Q: What chemical problem does this site on isoquinoline 1-oxidoreductase subunit alpha, from an unclassified Pseudovibrio, pose for a binder?

A: It mixes hydrophobic side chains with exposed backbone and charged groups, so a binder must cover greasy surface while giving polar atoms partners to replace water. Every structure and binding effect here comes from computation, not measurement.

Q: The target sequence is: MIRFQLNGNSVTTGVNEDAPLLYVLRNDFSLNGPKFGCGASACGACTVLVNGQAVRSCITPVSLVADTEVVSLEDQTPDSVLSVLQQAFLVEQAAQCGYCSNGMILTATELLSNNPAASDAEIREGMDGILCRCGAQARVLKAIKRAQVQI

The starting minibinder, 73 residues long, is: NELLNIYIEMQKAYIKMKNSDDKKDLEKFKIYLELAKIFVKLAKDDKKQIKILKKMIEIYEEAYEEKYKELNQ

Computed backbone of the complex, before any changes:
Amino acid sequence: MIRFQLNGNSVTTGVNEDAPLLYVLRNDFSLNGPKFGCGASACGACTVLVNGQAVRSCITPVSLVADTEVVSLEDQTPDSVLSVLQQAFLVEQAAQCGYCSNGMILTATELLSNNPAASDAEIREGMDGILCRCGAQARVLKAIKRAQVQI
Amino acid sequence: NELLNIYIEMQKAYIKMKNSDDKKDLEKFKIYLELAKIFVKLAKDDKKQIKILKKMIEIYEEAYEEKYKELNQ
């Protein structure tokens, strides 16, 4: 039995300790923010935060997040860095397909939490691991910059 | 938690290696992989998490070898 915090709520799962965290989040807890993409950690669609750090859930065994805090796109904590970024992505229309938006929003949450004064170059470098095929990269940068001044 | 931090740093290096044609990123991943092996060997904690990390190290070693072959062809 694996216990952890998910979006501010204590949860338990009795699945195989080797089960991918992504499958647990989607199937056991019905979360749709983290998405199955490449299945090999290359695209970033499955990204969640574990103790504030961006983690690719598709390759992460669920047992490794025992007694941690897991945050997905569905988190509703008001006035969080995540909530500011979600709003900024909506305002700038940076959320086109939903797959890269999940990875972008959560990775940007980690980035701005650790480096609130990140330069444009640091933002681009931090977002480098998220594959985006929908062509929203310029709007994504604008959204992150908007969020940066509001935190 | 040292184990979680090691896993996260290894995953970040893995992602960089997968998305890069730069042999320096391959070398960096190898360093993190070797550090993880040392941590597992020295760990006094014999819990399920250590056993899982050992399995992940095996998977990551295969991924390293595949990328090594790709960049040296």

Call the best design so far the template. Does the binder bind better with M56K, in helix 3?

A: No, predicted binding is about the same, so the template stays. Met56 rests against target Pro61; lysine keeps that contact and hydrogen bonds to the backbone of target Ile59. Binder Tyr7 loses its bond to target Thr60 and binder Tyr14 leaves target Ser41, which may cancel the gain.

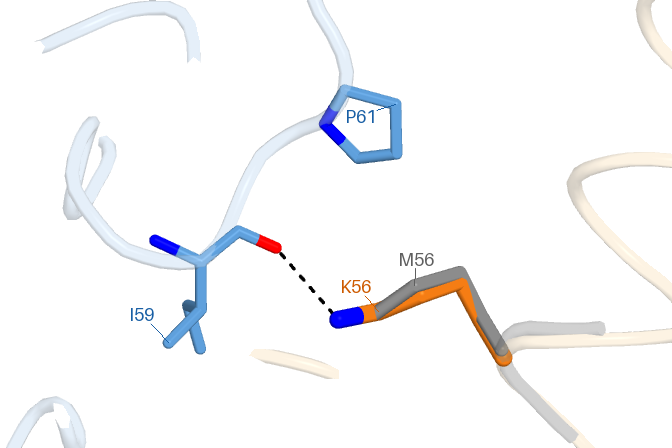
M56K beside target Ile59 and Pro61, with the old side chain gray, the new one orange and target residues blue. Each close-up shows one of several predicted models, with close polar atoms joined by dashes; some don't hold up in repeat predictions, and the text doesn't count them.

Q: How does the K48R mutant, also in helix 3, compare with the template?

A: It is predicted to bind about as well, and Lys48 stays. Both side chains lie against target Glu17 and form a salt bridge with it, so either positive group seems to serve.

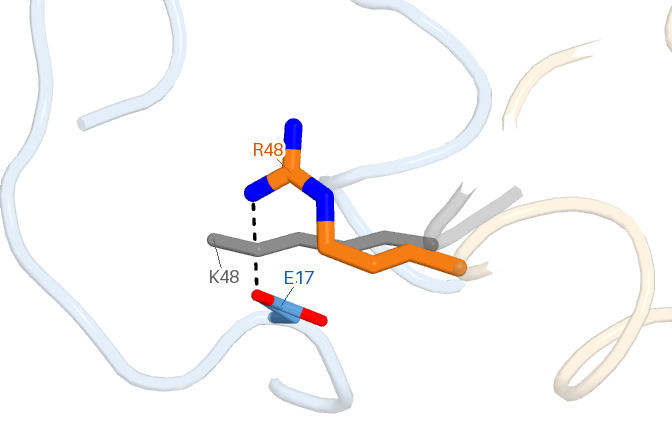
K48R beside target Glu17.

Q: Does I8Q, in helix 1, strengthen binding?

A: No, predicted binding weakens, so Ile8 stays. It nestles against target Gln53 and Val55, where polar glutamine probably makes a poor substitute. The mutant cannot be placed reliably on the target, so its contacts are unknown.

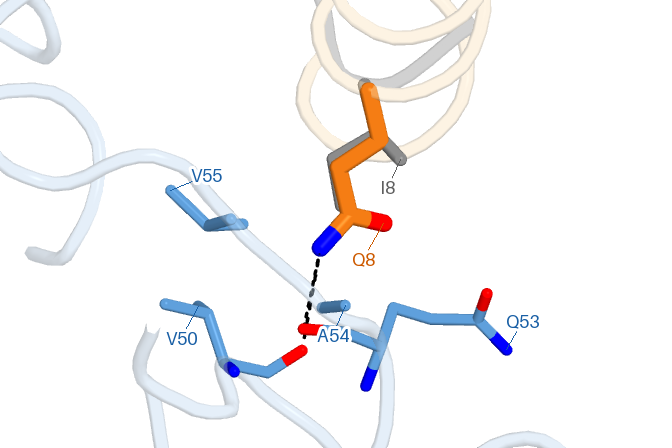
I8Q with target Val50, Gln53, Ala54 and Val55.

Q: Is combining L4Y and Y7T in helix 1 with Y60G in helix 3 bad news?

A: Yes, binding is expected to suffer, and none is kept. In the template, Leu4 touches target Val50, Tyr60 grazes target Ile59, and Tyr7 covers target Thr60 and Leu64 while hydrogen bonding to Thr60 and the Ile59 backbone. Threonine may lack that reach, but with three replacements and no dependable model of the complex, blame cannot be assigned.

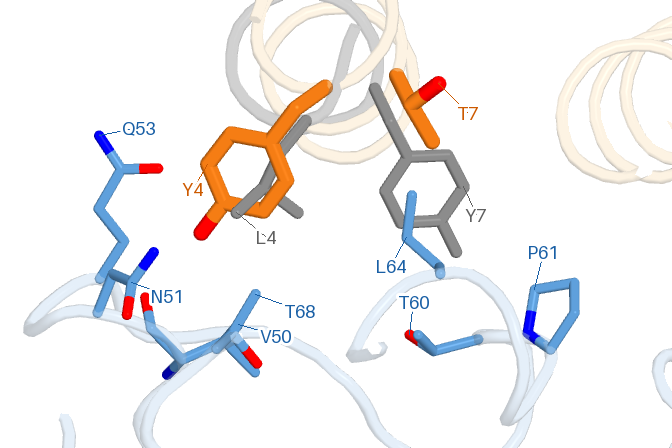
L4Y and Y7T amid target residues including Val50, Thr60 and Leu64.

Q: Does the binder do better with Q49R, in helix 3?

A: Yes, it is predicted to bind better, and this becomes the template. Arginine keeps glutamine's hydrogen bond to the backbone of target Ser63 but gives up contact with target Leu64. Other contacts go too, including binder Lys48's salt bridge, so the contacts do not explain the gain. Added positive charge might suit the acidic target Glu17 and Asp18.

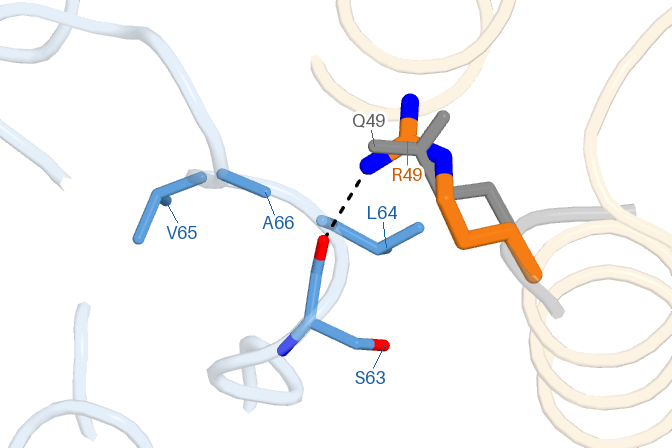
Q49R with target Ser63, Leu64, Val65 and Ala66.

Q: How does R49G compare with that template?

A: It binds more weakly in the prediction, so Arg49 stays. The bond to target Ser63 disappears, and glycine makes no lasting contact. Binder Tyr7 and Ile52 each recover an interaction, apparently too little to compensate. Glycine may also loosen the helix.

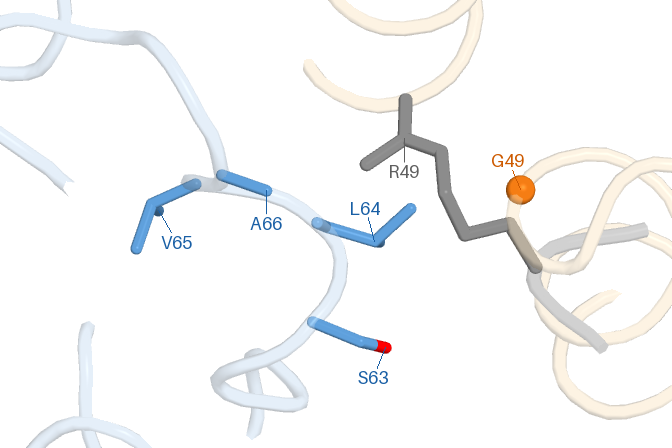
R49G with target Ser63, Leu64, Val65 and Ala66.

Q: Does I52V, in helix 3, strengthen binding?

A: Yes, computed binding strengthens, and Val52 is carried forward. Isoleucine sits against target Glu17, Asp18 and Pro61. Valine, one carbon smaller, keeps these and adds target Leu64, while binder Arg49 settles against target Ser63. Less bulk may let the helix seat more snugly.

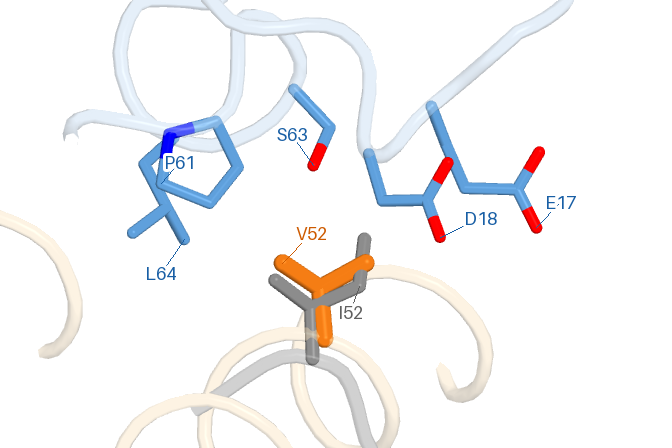
I52V with target Glu17, Asp18, Pro61, Ser63 and Leu64.

Q: Would Y7W, E27I, R49Y and M56E together hurt binding?

A: Yes, predicted binding is far worse, and all are dropped. Trp7 still touches target Leu64 but loses tyrosine's bond to the target Ile59 backbone. Tyr49 spreads over target Glu17, Asp18, Pro61 and Ser63 without arginine's hydrogen bond. Binder residue 56 shifts from target Pro61 to Ile59, putting a charge against a greasy side chain, while residue 27, in helix 2, stays off the interface. The lost backbone bonds plausibly matter, though no replacement is isolated.

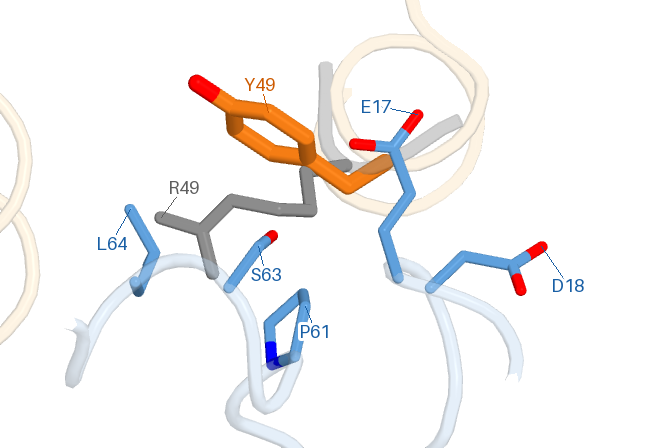
R49Y with target Glu17, Asp18, Pro61, Ser63 and Leu64, the old binder overlaid on the new pose.

Q: Is binding better with M56F?

A: Yes, it is predicted to be better, and Phe56 joins the template. Methionine reaches only target Pro61, whereas the ring also meets target Pro20, Ile59 and Thr60. That broader nonpolar coverage probably helps. Elsewhere, binder Arg49 trades its backbone bond for a salt bridge with target Glu17, binder Tyr60 bonds to the target Ile59 backbone, and binder Val52 loses some packing.

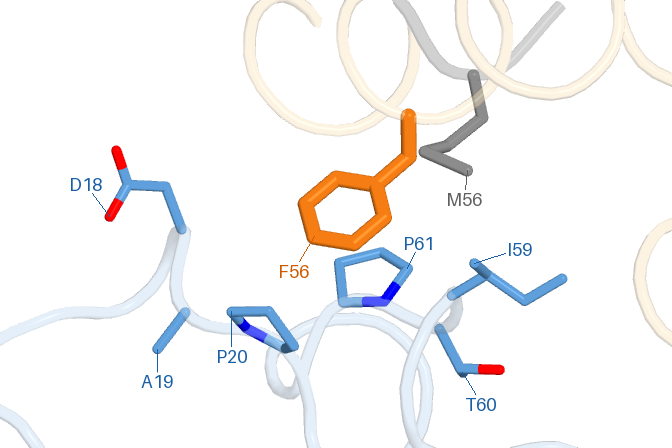
M56F amid target residues including Pro20, Ile59, Thr60 and Pro61.

Q: How does a mutant with L3I, L4I, K55R and F56M compare?

A: It is modelled as binding more tightly and becomes the template. Early in helix 1, Ile3 keeps leucine's contact with target Leu64, and Ile4 adds target Thr68 to Val50 and Leu64. In helix 3, Arg55 forms a salt bridge with target Asp18, which the template's lysine only brushes. Met56 retreats to target Pro61 alone. Binder Asn1 gains a bond to the backbone of target Ala66, and binder Arg49 swaps its salt bridge back for the target Ser63 bond. The gain belongs to the set and does not show that methionine beats phenylalanine.

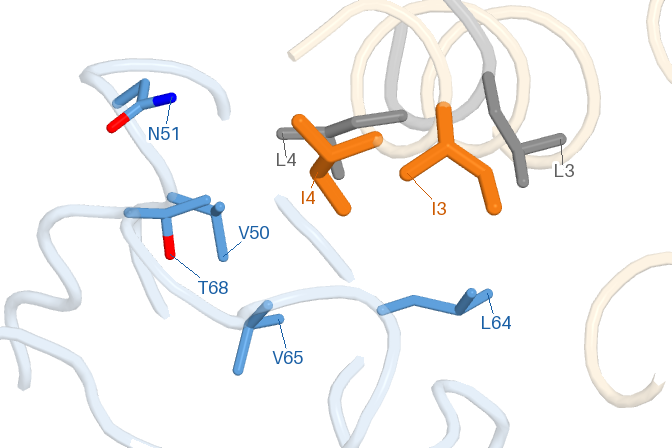
L4I and L3I with target Val50, Asn51, Leu64, Val65 and Thr68.

Q: Do N19R, V40A, K47P and E65L strengthen binding?

A: Yes, predicted binding strengthens, and all four are kept. In helix 1, Asn19 scarcely reaches target Gly129. The longer arginine lies against target Asp128 and Gly129, pairing with the aspartate's charge and hydrogen bonding to its backbone. That makes Arg19 the likeliest contributor, although the others, off the interface in helices 2 and 3, could act through the fold.

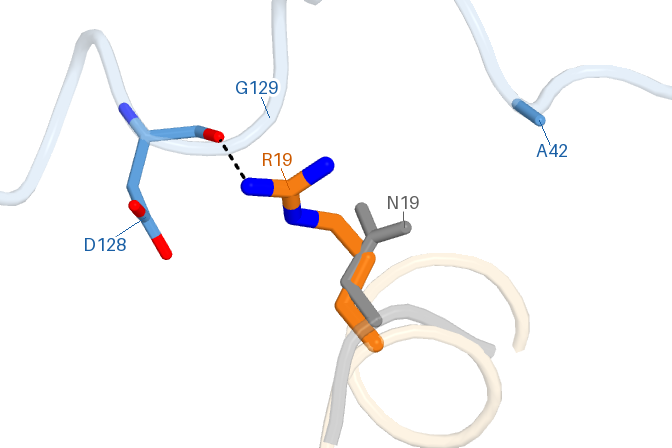
N19R with target Ala42, Asp128 and Gly129.

Q: Is Y7M bad news?

A: Yes, binding is computed to be weaker, so Tyr7 stays. Methionine still covers target Thr60 and Leu64 but has no hydroxyl to offer the target Ile59 backbone. Greasy contact alone seems not to replace tyrosine.

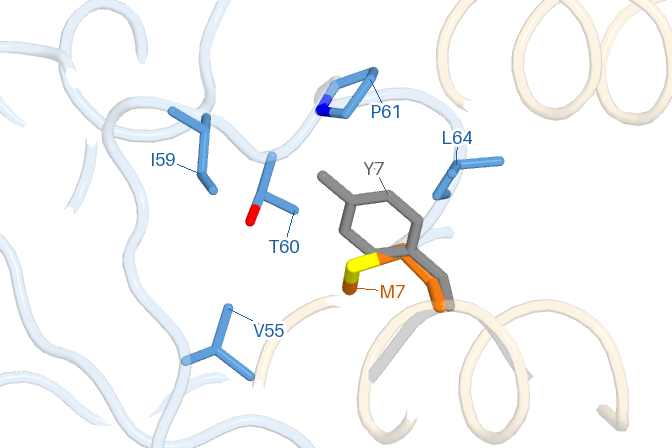
Y7M with target Val55, Ile59, Thr60, Pro61 and Leu64.

Q: Does the binder bind better when Y7M comes with I8H and R19N?

A: No, the prediction is far worse, and the template stands. Met7 again lacks the backbone bond. His8 hydrogen bonds to target Glu110 but abandons target Val50 and Val55, and Asn19 lets go of target Asp128. Losses at three points along helix 1 probably add up.

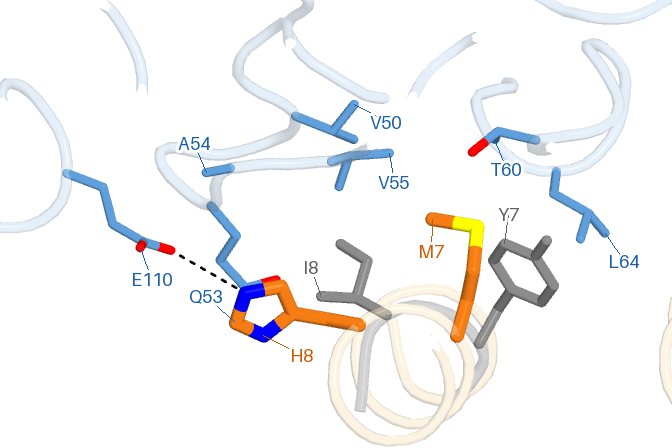
Y7M and I8H amid target residues including Val50, Val55, Thr60, Leu64 and Glu110.

Q: How does the mutant with E9H, Y14H and I15G, all in helix 1, compare?

A: It is expected to bind more weakly and is set aside. Glu9 only skims target Gln53, but Tyr14 leans on target Ile59 and Ile15 on target Arg56. None of the new residues holds a contact. Binder Arg19 also loses its backbone bond and sits near target Arg56, a like charge. New polar contacts from binder Lys16 and Lys18 apparently cannot make up the difference.

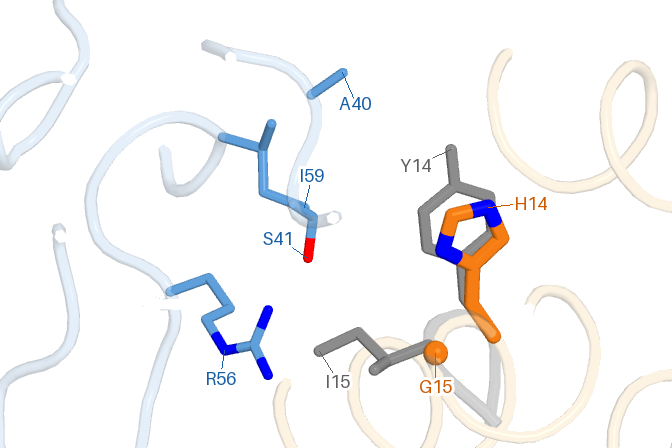
Y14H and I15G with target Ala40, Ser41, Arg56 and Ile59.

Q: Do I3W, I8S and R49S strengthen binding?

A: No, predicted binding is much weaker, and none is kept. Trp3 touches target Leu64 as isoleucine does. Ser8 bonds to the backbone of target Ala54 but surrenders the packing on target Val50, Gln53 and Val55. Ser49 loses target Ser63, and binder Asn1 and Tyr7 lose their backbone bonds too. The small serines are plausible culprits, consistent with I8Q and R49G, but their shares cannot be separated.

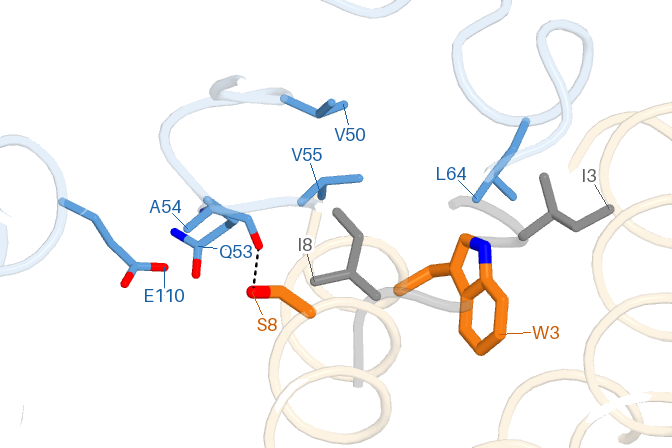
I8S and I3W amid target residues including Val50, Gln53, Ala54, Val55 and Leu64.

Q: Would L35K, K54E and Y60F be bad for binding?

A: No, they are predicted to help, and all are kept. Tyr60 makes only glancing contact with target Ile59, whereas phenylalanine packs against it, perhaps more easily without the hydroxyl. Binder residues 35, in helix 2, and 54, in helix 3, hold no target contact before or after, though their altered charges could contribute.

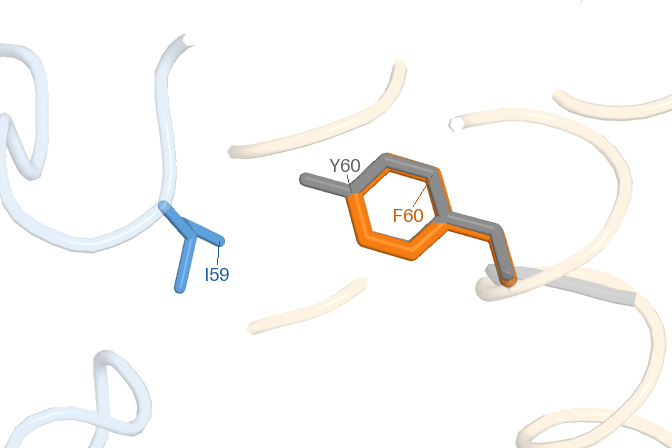
Y60F beside target Ile59.

Q: Which design comes out best overall?

A: That last mutant, which is predicted to bind far better than the start and has a confidently modelled interface. Its sequence is: NEIINIYIEMQKAYIKMKRSDDKKDLEKFKIYLEKAKIFAKLAKDDPKRIKVLERMIEIFEEAYLEKYKELNQ

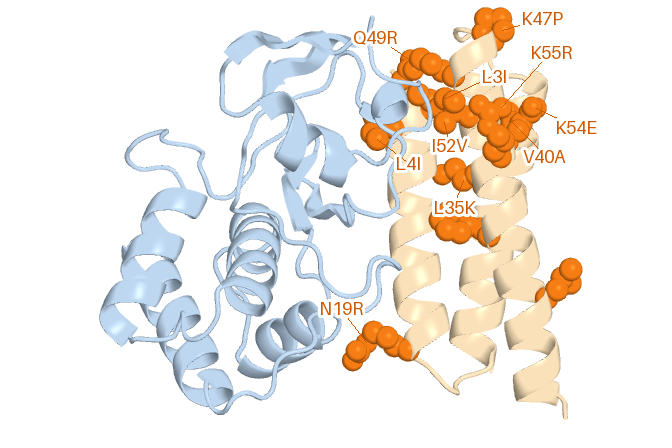
The whole final complex, with the target pale blue, the binder pale orange and side chains that differ from the start as orange spheres.

Q: So what does this target want from a binder?

A: The predictions favor hydrophobic packing pinned by hydrogen bonds to the target's backbone. On helix 1, that means aliphatic side chains at 3, 4 and 8 over target Val50, Val55 and Leu64, and tyrosine at 7 to both pack and bond to target Ile59. Binder Tyr14 and Ile15 extend the packing. Binder Gln11, never varied, bonds to target Arg56 and Thr60. On helix 3, they favor compact valine at 52, phenylalanine or methionine at 56 against target Pro61, and phenylalanine at 60 against target Ile59.

Around that core they favor arginines: at 19 for target Asp128, at 49 for the target Ser63 backbone, and at 55 for target Asp18. Support for binder positions 3, 4, 14, 15, 19, 55 and 60 comes only from combined replacements. The predictions argue against polar residues at 8, giving up Tyr7, and shrinking contact residues to glycine or serine.